The site on this bacterial universal stress protein posed a problem of mixed chemistry. Nonpolar side chains from its helices and strands lay among acidic and polar groups, so a partner had to cover greasy surface without stranding anything that needed water or a hydrogen bond.

Target sequence: MRFGLDIMQNFLVAIDFSEITPVVIAQAESLAAATKSKLWLIHIAEPEPDFVGYQTGPQTERDYIAHKFRKEHRQLQKWAENSRQKGIDAAALLIQGPIVETILAQAQKLAVDLIVVGSHGHSGLYKALVGSISEGILQKADCPVMVIPGRLKTV

Starting design, an 89-residue minibinder: MKNKKISLKSLIKLASIVLENQGASPATIFFSPPSAIKLDEKDFDPDPDIDKKDFKKDGDELTLKFKYKGYSFLLKKKGGILKLFVSKN

The two are predicted to dock like this:
Amino acid sequence: MRFGLDIMQNFLVAIDFSEITPVVIAQAESLAAATKSKLWLIHIAEPEPDFVGYQTGPQTERDYIAHKFRKEHRQLQKWAENSRQKGIDAAALLIQGPIVETILAQAQKLAVDLIVVGSHGHSGLYKALVGSISEGILQKADCPVMVIPGRLKTV
Amino acid sequence: MKNKKISLKSLIKLASIVLENQGASPATIFFSPPSAIKLDEKDFDPDPDIDKKDFKKDGDELTLKFKYKGYSFLLKKKGGILKLFVSKN
């Protein structure tokens, strides 16, 4: 039996493509570098919005969703590649589904040691409550969760 | 799959990294679930830089105050939520 510092291997970083995303990634890179952990950049894309099947104009809506999905995937991969160029073991995950449940399922699947989320200040109250997504993760996670404040703006 | 527990020493290390990167602005850092943090001494090694601990229990609320490398830490656990507050001395 061994007692000592925790050995960490996998960090899961929830990405929402907001203005705080670069700050959250930079902090997570520092954490991963210090612990020699793999960094998983995850974004949960919105479920398909069309619940009624084939409406008038379904091709236009499907094209928009597909285009948005591909754009998000490319950006996420670019961030993971930027992290790799800094020497961080990083990978991108883009998954469609309910946000909180999918993040938690991936954390279990990947044996994640730490979930990293940002604190949203863009809603106008930067010292206010943690966003509803972050709260959902904090209430239901089976692993540690770190909330990184994303606002470093000068007054 | 095995639930992993983070020791207090590891928590302090991770929090310190975030603070150093942000230029020492105070930040609220939350950890959940409560079972992921060990608050007894089995998972906490004494660190020469961690002194002046102040542990308090008030009903279901646990509070741990300490100083580390020029920062003041306040760890609170209540209602299934663990919170870490940090400020510069």
């Amino acid at each position: 039996m061994r007692f000592g510092l925790d050995i960490m291997q996998n960090f899961l970083v929830a990405i929402d493509f907001s203005e705080i995303t670069p700050v959250v990634i930079a902090q997570a890179e520092s954490l991963a570098a210090a612990t020699k952990s793999k960094l998983w950049l995850i974004h949960i894309a919105e479920p398909e919005p069309d619940f009624v099947g084939y409406q008038t104009g379904p091709q236009t809506e499907r094209d928009y969703i597909a285009h948005k999905f591909r754009k998000e995937h490319r950006q996420l991969q670019k961030w993971a590649e930027n992290s790799r160029q800094k020497g961080i073991d990083a990978a991108a995950l883009l998954i469609q589904g309910p946000i909180v449940e999918t993040i938690l399922a991936q954390a279990q699947k990947l044996a994640v040691d730490l979930i990293v989320v940002g604190s949203h200040g863009h809603s106008g109250l930067y010292k206010a409550l943690v966003g509803s997504i972050s709260e959902g993760i904090l209430q239901k996670a089976d692993c540690p969760v770190m909330v990184i404040p994303g606002r470093l703006k000068t007054v | 799959m095995k639930n992993k527990k983070i020791s207090l020493k590891s928590l302090i290390k991770l929090a310190s990294i975030v603070l150093e990167n942000q230029g020492a602005s105070p930040a609220t850092i939350f950890f959940s679930p409560p079972s992921a943090i060990k608050l007894d001494e089995k998972d906490f090694d004494p660190d020469p830089d961690i002194d002046k601990k102040d542990f308090k229990k008030d009903g279901d609320e646990l509070t741990l105050k300490f100083k580390y490398k020029g920062y003041s830490f306040l760890l609170k656990k209540k209602g299934g939520i663990l919170k870490l507050f940090v400020s510069k001395n």

Every structure here was computed, and each outcome reflects a prediction rather than a measured affinity. Initially, the binder's first helix lay against the target's Met8, Gln27, Ser30 and Leu31, while its first strand ran past the target's Pro144, Met146 and Val147. Each step made one or more swaps in the parent sequence, the best binder up to that point.

## Step 1: Position 14

The Leu14→Glu variant's predicted grip on the target was far looser than before. The binder's helical Leu14 had rested against the target's Met8 and Leu31, and with glutamate no reliable complex emerged. Burying a carboxylate between those nonpolar side chains probably cost too much.

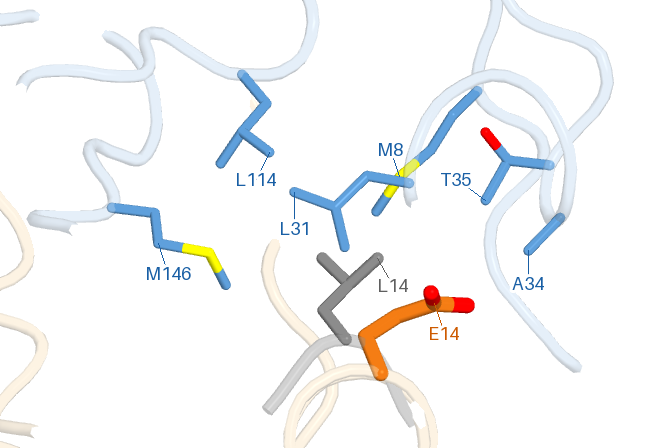
Leu14→Glu is overlaid on the earlier pose near target Met8 and Leu31, with the old side chain gray, the new one orange and target residues blue. Throughout, dashed lines are the polar contacts of just the one model drawn; the text follows the consensus of the predictions, so the two can differ.

## Step 2: Position 17

As for Ile17→Phe, the binder was predicted to end up binding far worse. One helical turn beyond Leu14, Ile17 had lain against the target's Ser30 and Leu31, whereas the variant could not be placed with confidence. Since both side chains are hydrophobic, the ring's size or shape was the likelier trouble.

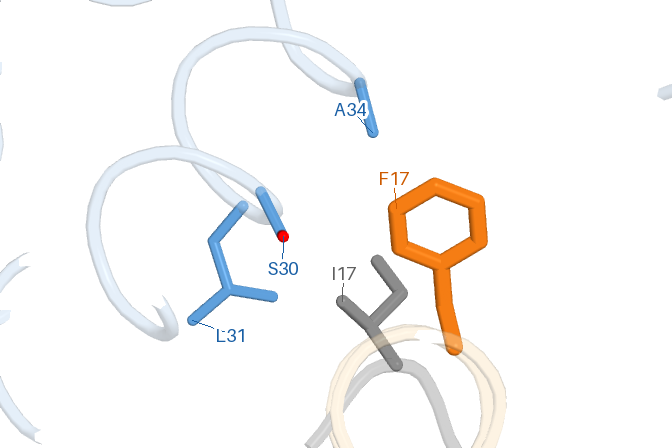
Ile17→Phe is shown with target Ser30, Leu31 and Ala34.

## Step 3: Positions 28, 29 and 34

Relative to the parent sequence, Thr28→Phe/Ile29→Ala/Pro34→Ser made the predicted interaction stronger, and all three swaps were kept. In the binder's first strand, Thr28 had only grazed the target's Val147 and Pro149. The pose now shifted: Phe28 covered the target's Met146, previously contacted by Ile29, while Ala29 made a backbone hydrogen bond with the target's Val147. Loop position 34 had no lasting contact in either form. Aromatic packing beside strand pairing was a plausible explanation, but no single swap could be credited.

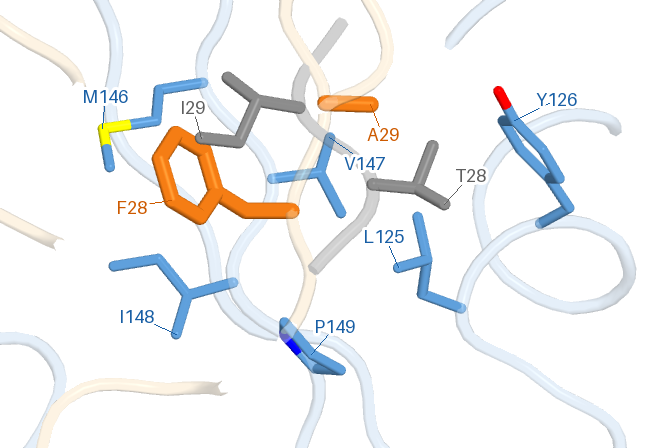
Thr28→Phe and Ile29→Ala are shown with target Met146, Val147 and Pro149.

## Step 4: Position 30

The Phe30→Trp change seemed to hurt predicted binding. Like the strand phenylalanine it replaced, tryptophan packed against the target's Leu114 and Met146, and it added a hydrogen bond to the backbone of the target's Val145. But the pose moved, and the binder's Ala29 lost its backbone bond. The larger ring may have been accommodated at the expense of strand pairing.

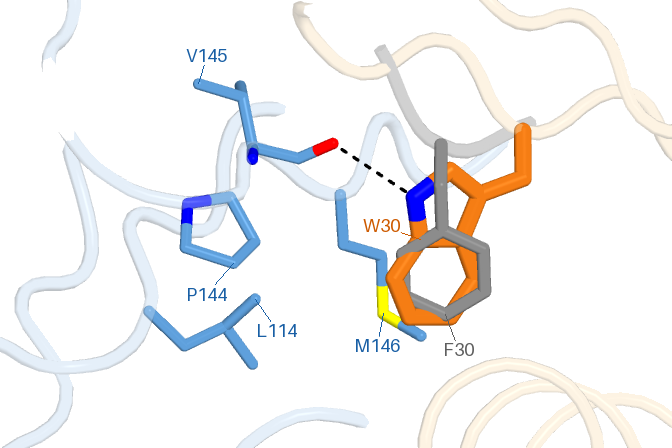
Phe30→Trp is shown with target Leu114, Val145 and Met146.

## Step 5: Position 4

The Lys4→Arg variant's modelled grip was looser than the parent's. Lys4, in the binder's opening loop, had only brushed the target's Ile7 and Asp113. Arginine hydrogen-bonded to the former's backbone and formed a salt bridge with the latter, but the binder shifted and its Phe28 left the target's Met146. The new polar contacts apparently did not repay the lost packing.

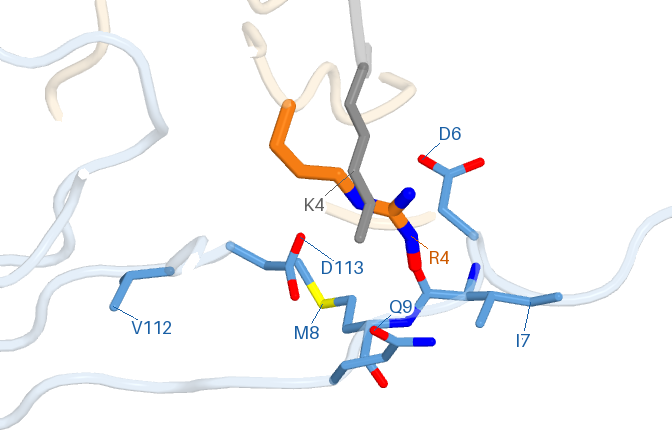
Lys4→Arg is shown with target Ile7 and Asp113.

## Step 6: Position 11

As for Leu11→Arg, the computed binding ended up much worse. Leu11, on the binder's helix, had sat against the target's Pro144, and the variant yielded no trustworthy pose. A proline ring offers nothing to balance a charge, which probably made it a poor neighbor for arginine.

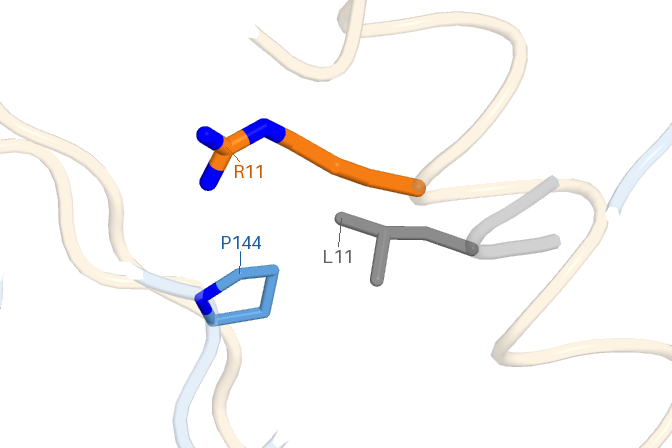
Leu11→Arg is shown with target Pro144.

## Step 7: Positions 28, 33 and 36

Against the parent sequence, Phe28→Ala/Pro33→Asn/Ala36→Pro made the predicted interaction far weaker, leaving no dependable pose. Alanine removed the ring that had covered the target's Met146. The binder's Pro33 and Ala36 had made only glancing contacts around the target's Cys143, but moving a proline also changes which backbone shapes are allowed. Any of the three swaps could have contributed.

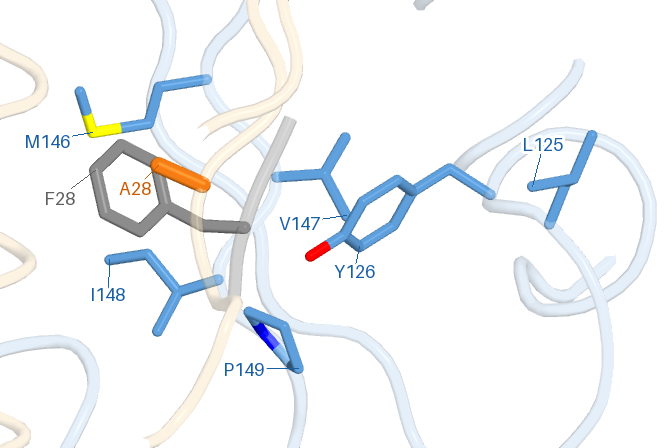
Phe28→Ala is shown with target Met146, Val147 and Pro149.

## Step 8: Positions 4, 6 and 21

The Lys4→Gln/Ile6→Leu/Asn21→Leu change seemed to hurt badly in the prediction, and the binder's position became uncertain. Its Lys4 had been marginal, but its loop residue Ile6 had packed against the target's Met8 and Pro144, and its helical Asn21 had hydrogen-bonded to the target's Ser30. Leucine branches differently from isoleucine and cannot replace asparagine's side-chain bond, though these effects were not separated.

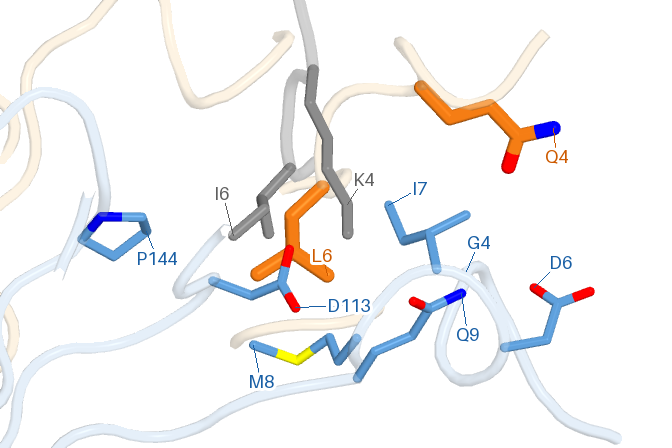
Ile6→Leu and Lys4→Gln are shown with target Met8, Asp113 and Pro144.

## Step 9: Position 10

The Ser10→Thr variant's predicted grip was tighter, and it became the parent sequence. Ser10, on the binder's helix, had hydrogen-bonded to both the backbone and side chain of the target's Asp6. Threonine preserved those bonds and also packed against the target's Leu5 and Asp6. Its extra methyl group may have helped in this setting.

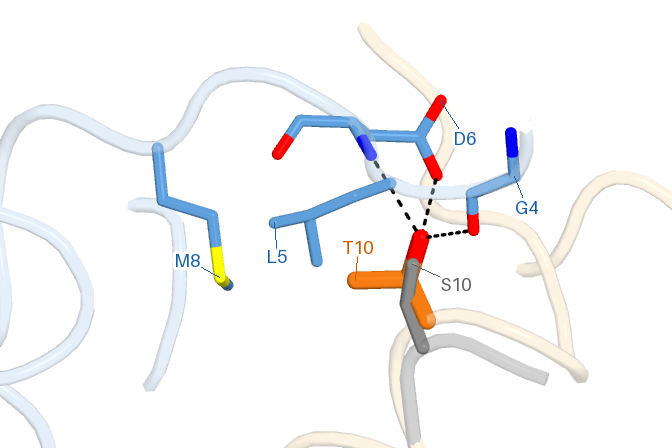
Ser10→Thr is shown with target Leu5 and Asp6.

## Step 10: Positions 5, 14 and 28

As for Lys5→Arg/Leu14→Phe/Phe28→Tyr, the binder was expected to bind far worse. Loop position 5 stayed peripheral. Phe14 kept leucine's partners and reached further, to the target's Phe11, Thr35, Leu114 and Met146, while Tyr28 left Met146 for the target's Pro149. In the shifted pose, the binder's Leu11 lost Pro144, its Phe30 lost Leu114 and its Ala29 lost the backbone bond. The bulkier Phe14 may have crowded its neighbors, but the tyrosine could also have been responsible.

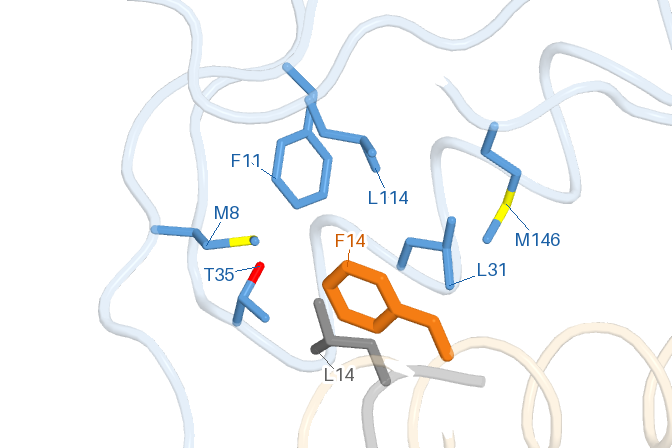
Leu14→Phe is shown with target Met8, Phe11, Leu31, Thr35, Leu114 and Met146.

## Step 11: Position 22

Compared with the parent sequence, Gln22→Gly made the modelled interaction stronger, and it was carried forward. Neither residue held a steady target contact from this loop after the binder's helix, although the distant binder residue Ile81 now packed against the target's Glu135. Glycine may have eased the turn, but the local contacts did not explain the gain.

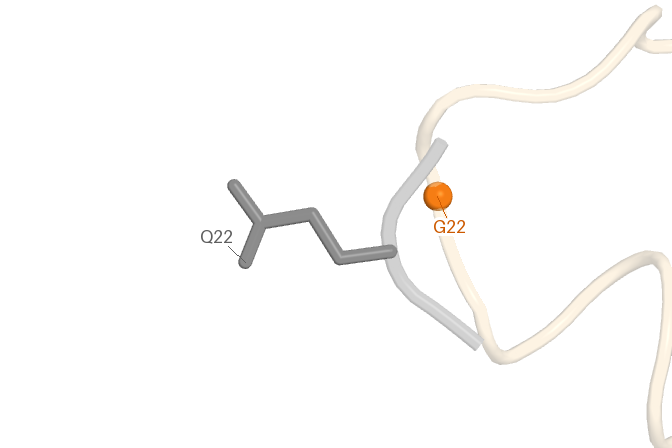
Gln22→Gly is shown with no target residue close enough to draw.

## Step 12: Positions 6, 7 and 28

The Ile6→Tyr/Ser7→Val/Phe28→Ile change seemed to hurt computed binding. The binder's Ile6 had packed against the target's Met8, Asp113 and Pro144, and its Ser7 had hydrogen-bonded to the target's Asp6. Neither replacement kept a steady contact, and the binder's Thr10 also lost its bonds to Asp6. Ile28 still reached the target's Met146, but the pose slid so that the binder's Ala27 paired with Val147 in place of Ala29. Release of the opening loop probably mattered, although no one swap could be blamed.

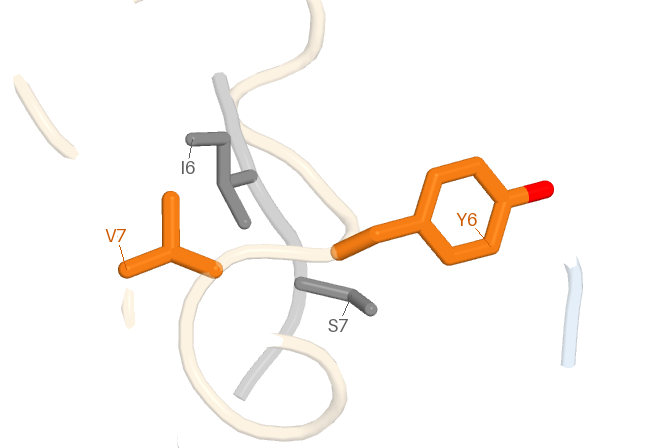
Ile6→Tyr and Ser7→Val are shown with the old binder overlaid on the new pose and no target residue close enough to draw.

## Step 13: Position 28

The Phe28→Gln variant's predicted grip was far looser. Glutamine only skimmed the target's Met146, where the ring had packed. The binder rearranged, with its Phe30 moving from the target's Leu114 to Leu138 and Val147, its Leu11 leaving Pro144, and its Ala29 losing the backbone bond. This lone swap suggested that nonpolar packing at position 28 helped hold the whole strand in register.

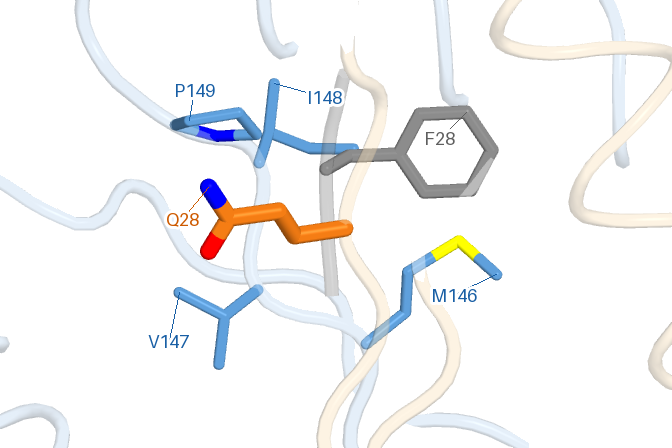
Phe28→Gln is shown with target Met146, Val147 and Pro149.

## Step 14: Position 10

As for Thr10→Ser, the binder was predicted to bind about as well as before, and threonine stayed. Both residues hydrogen-bonded to and packed against the target's Asp6, and threonine's earlier contact with Leu5 was already absent in this parent. The methyl group's benefit therefore seemed to depend on context, while the hydroxyl's bonds persisted.

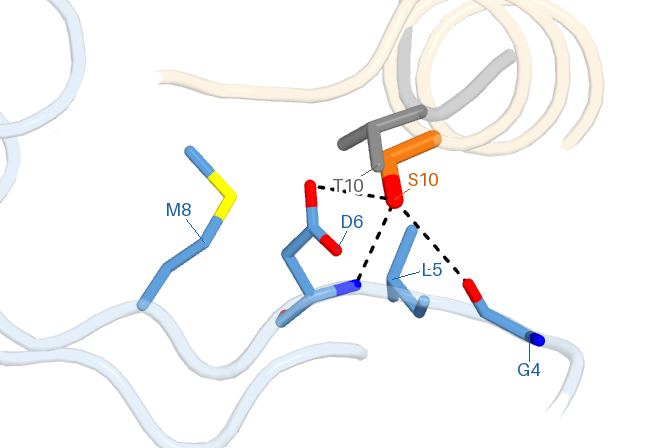
Thr10→Ser is shown with target Leu5 and Asp6.

## Step 15: Position 31

Relative to the parent sequence, Phe31→Asn made the predicted interaction weaker. The binder's Phe31 had packed against the target's Leu138 and Val147 while pairing its backbone with Val145. Asparagine gave up all of this for a hydrogen bond to the backbone of the target's Gln139, probably a poor exchange on so nonpolar a patch.

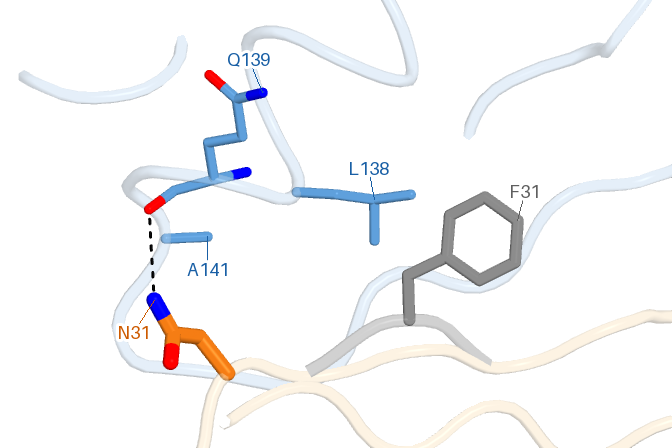
Phe31→Asn is shown near target Leu138, Gln139 and Ala141, with the old binder overlaid on the new pose.

## Step 16: Position 25

The Ser25→Glu change seemed to hurt modelled binding. Ser25, in the loop before the binder's first strand, had nestled against the target's Pro149. Glutamate instead touched the target's Arg151, without forming a salt bridge. A small residue probably fitted this edge better.

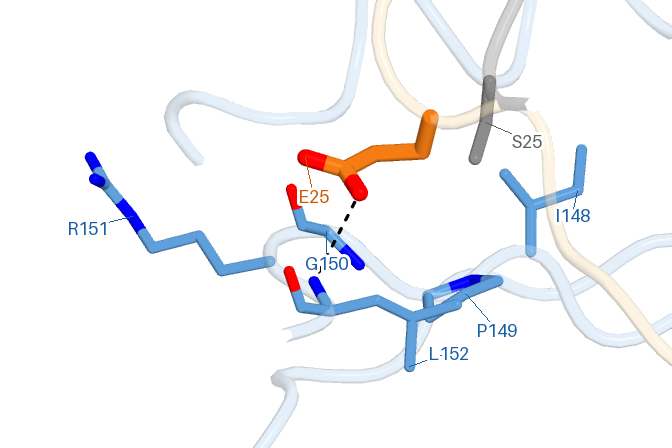
Ser25→Glu is shown with target Pro149 and Arg151.

## Step 17: Position 33

The Pro33→Leu variant's predicted grip was much looser, and no convincing complex was obtained. Pro33, at the end of the binder's first strand, had by now settled against the target's Leu138 and Ala141. Leucine is also nonpolar, so the loss may have reflected its longer reach or the removal of proline's backbone restraint.

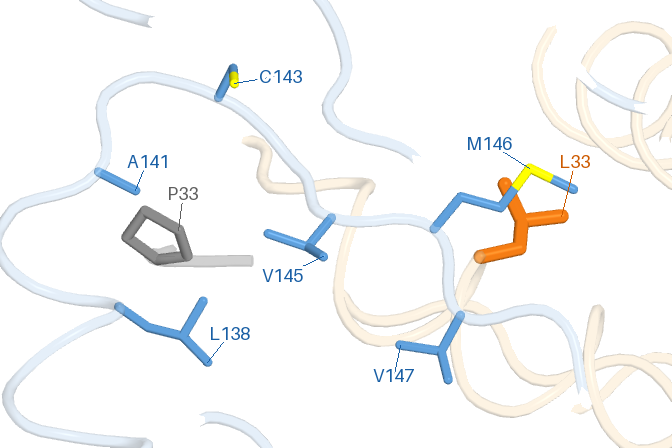
Pro33→Leu is overlaid on the earlier pose near target Leu138, Ala141 and Cys143.

## What the target wanted

The best design came from step 11 and carried Ser10→Thr/Gln22→Gly/Thr28→Phe/Ile29→Ala/Pro34→Ser. It was predicted to bind far better than the start, with a confidently modelled interface.

Final sequence: MKNKKISLKTLIKLASIVLENGGASPAFAFFSPSSAIKLDEKDFDPDPDIDKKDFKKDGDELTLKFKYKGYSFLLKKKGGILKLFVSKN

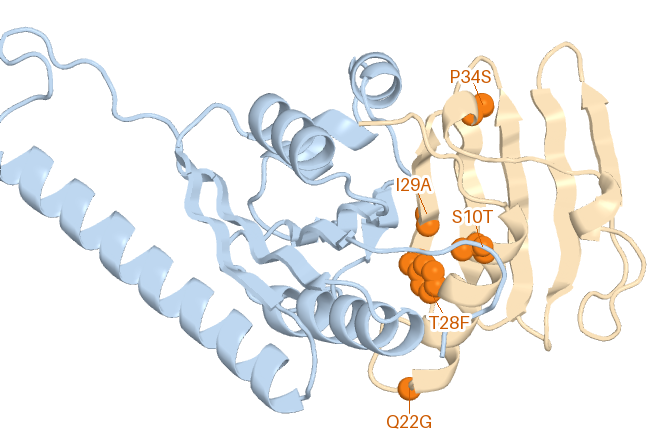
The final complex is shown with the target pale blue, the binder pale orange and side chains that differ from the start as orange spheres.

The predictions favored a binder helix presenting aliphatic side chains, with Leu11 on the target's Pro144, Leu14 on its Met8 and Leu31, and Ile17 on its Ser30 and Leu31. Beside it, they favored a strand paired through binder positions 29 and 31 with the target's Val147 and Val145. That strand carried Phe28 and Phe30 over the target's Met146, with Phe31 and Pro33 against its Leu138.

At the edges, the favored binder kept Ile6 against the target's Met8, hydroxyl residues at positions 7 and 10 beside its Asp6, and Asn21 bonded to its Ser30, although positions 6, 7 and 21 were only changed in combinations. Glycine at binder position 22 and serine at 25 outperformed the longer residues tried.

The predictions argued against charge at binder positions 11, 14 and 25, polar amides at 28 and 31, and extra bulk at 17, 30 and 33. New hydrogen bonds or a salt bridge did not improve predicted binding when they came at the cost of hydrophobic packing or strand pairing.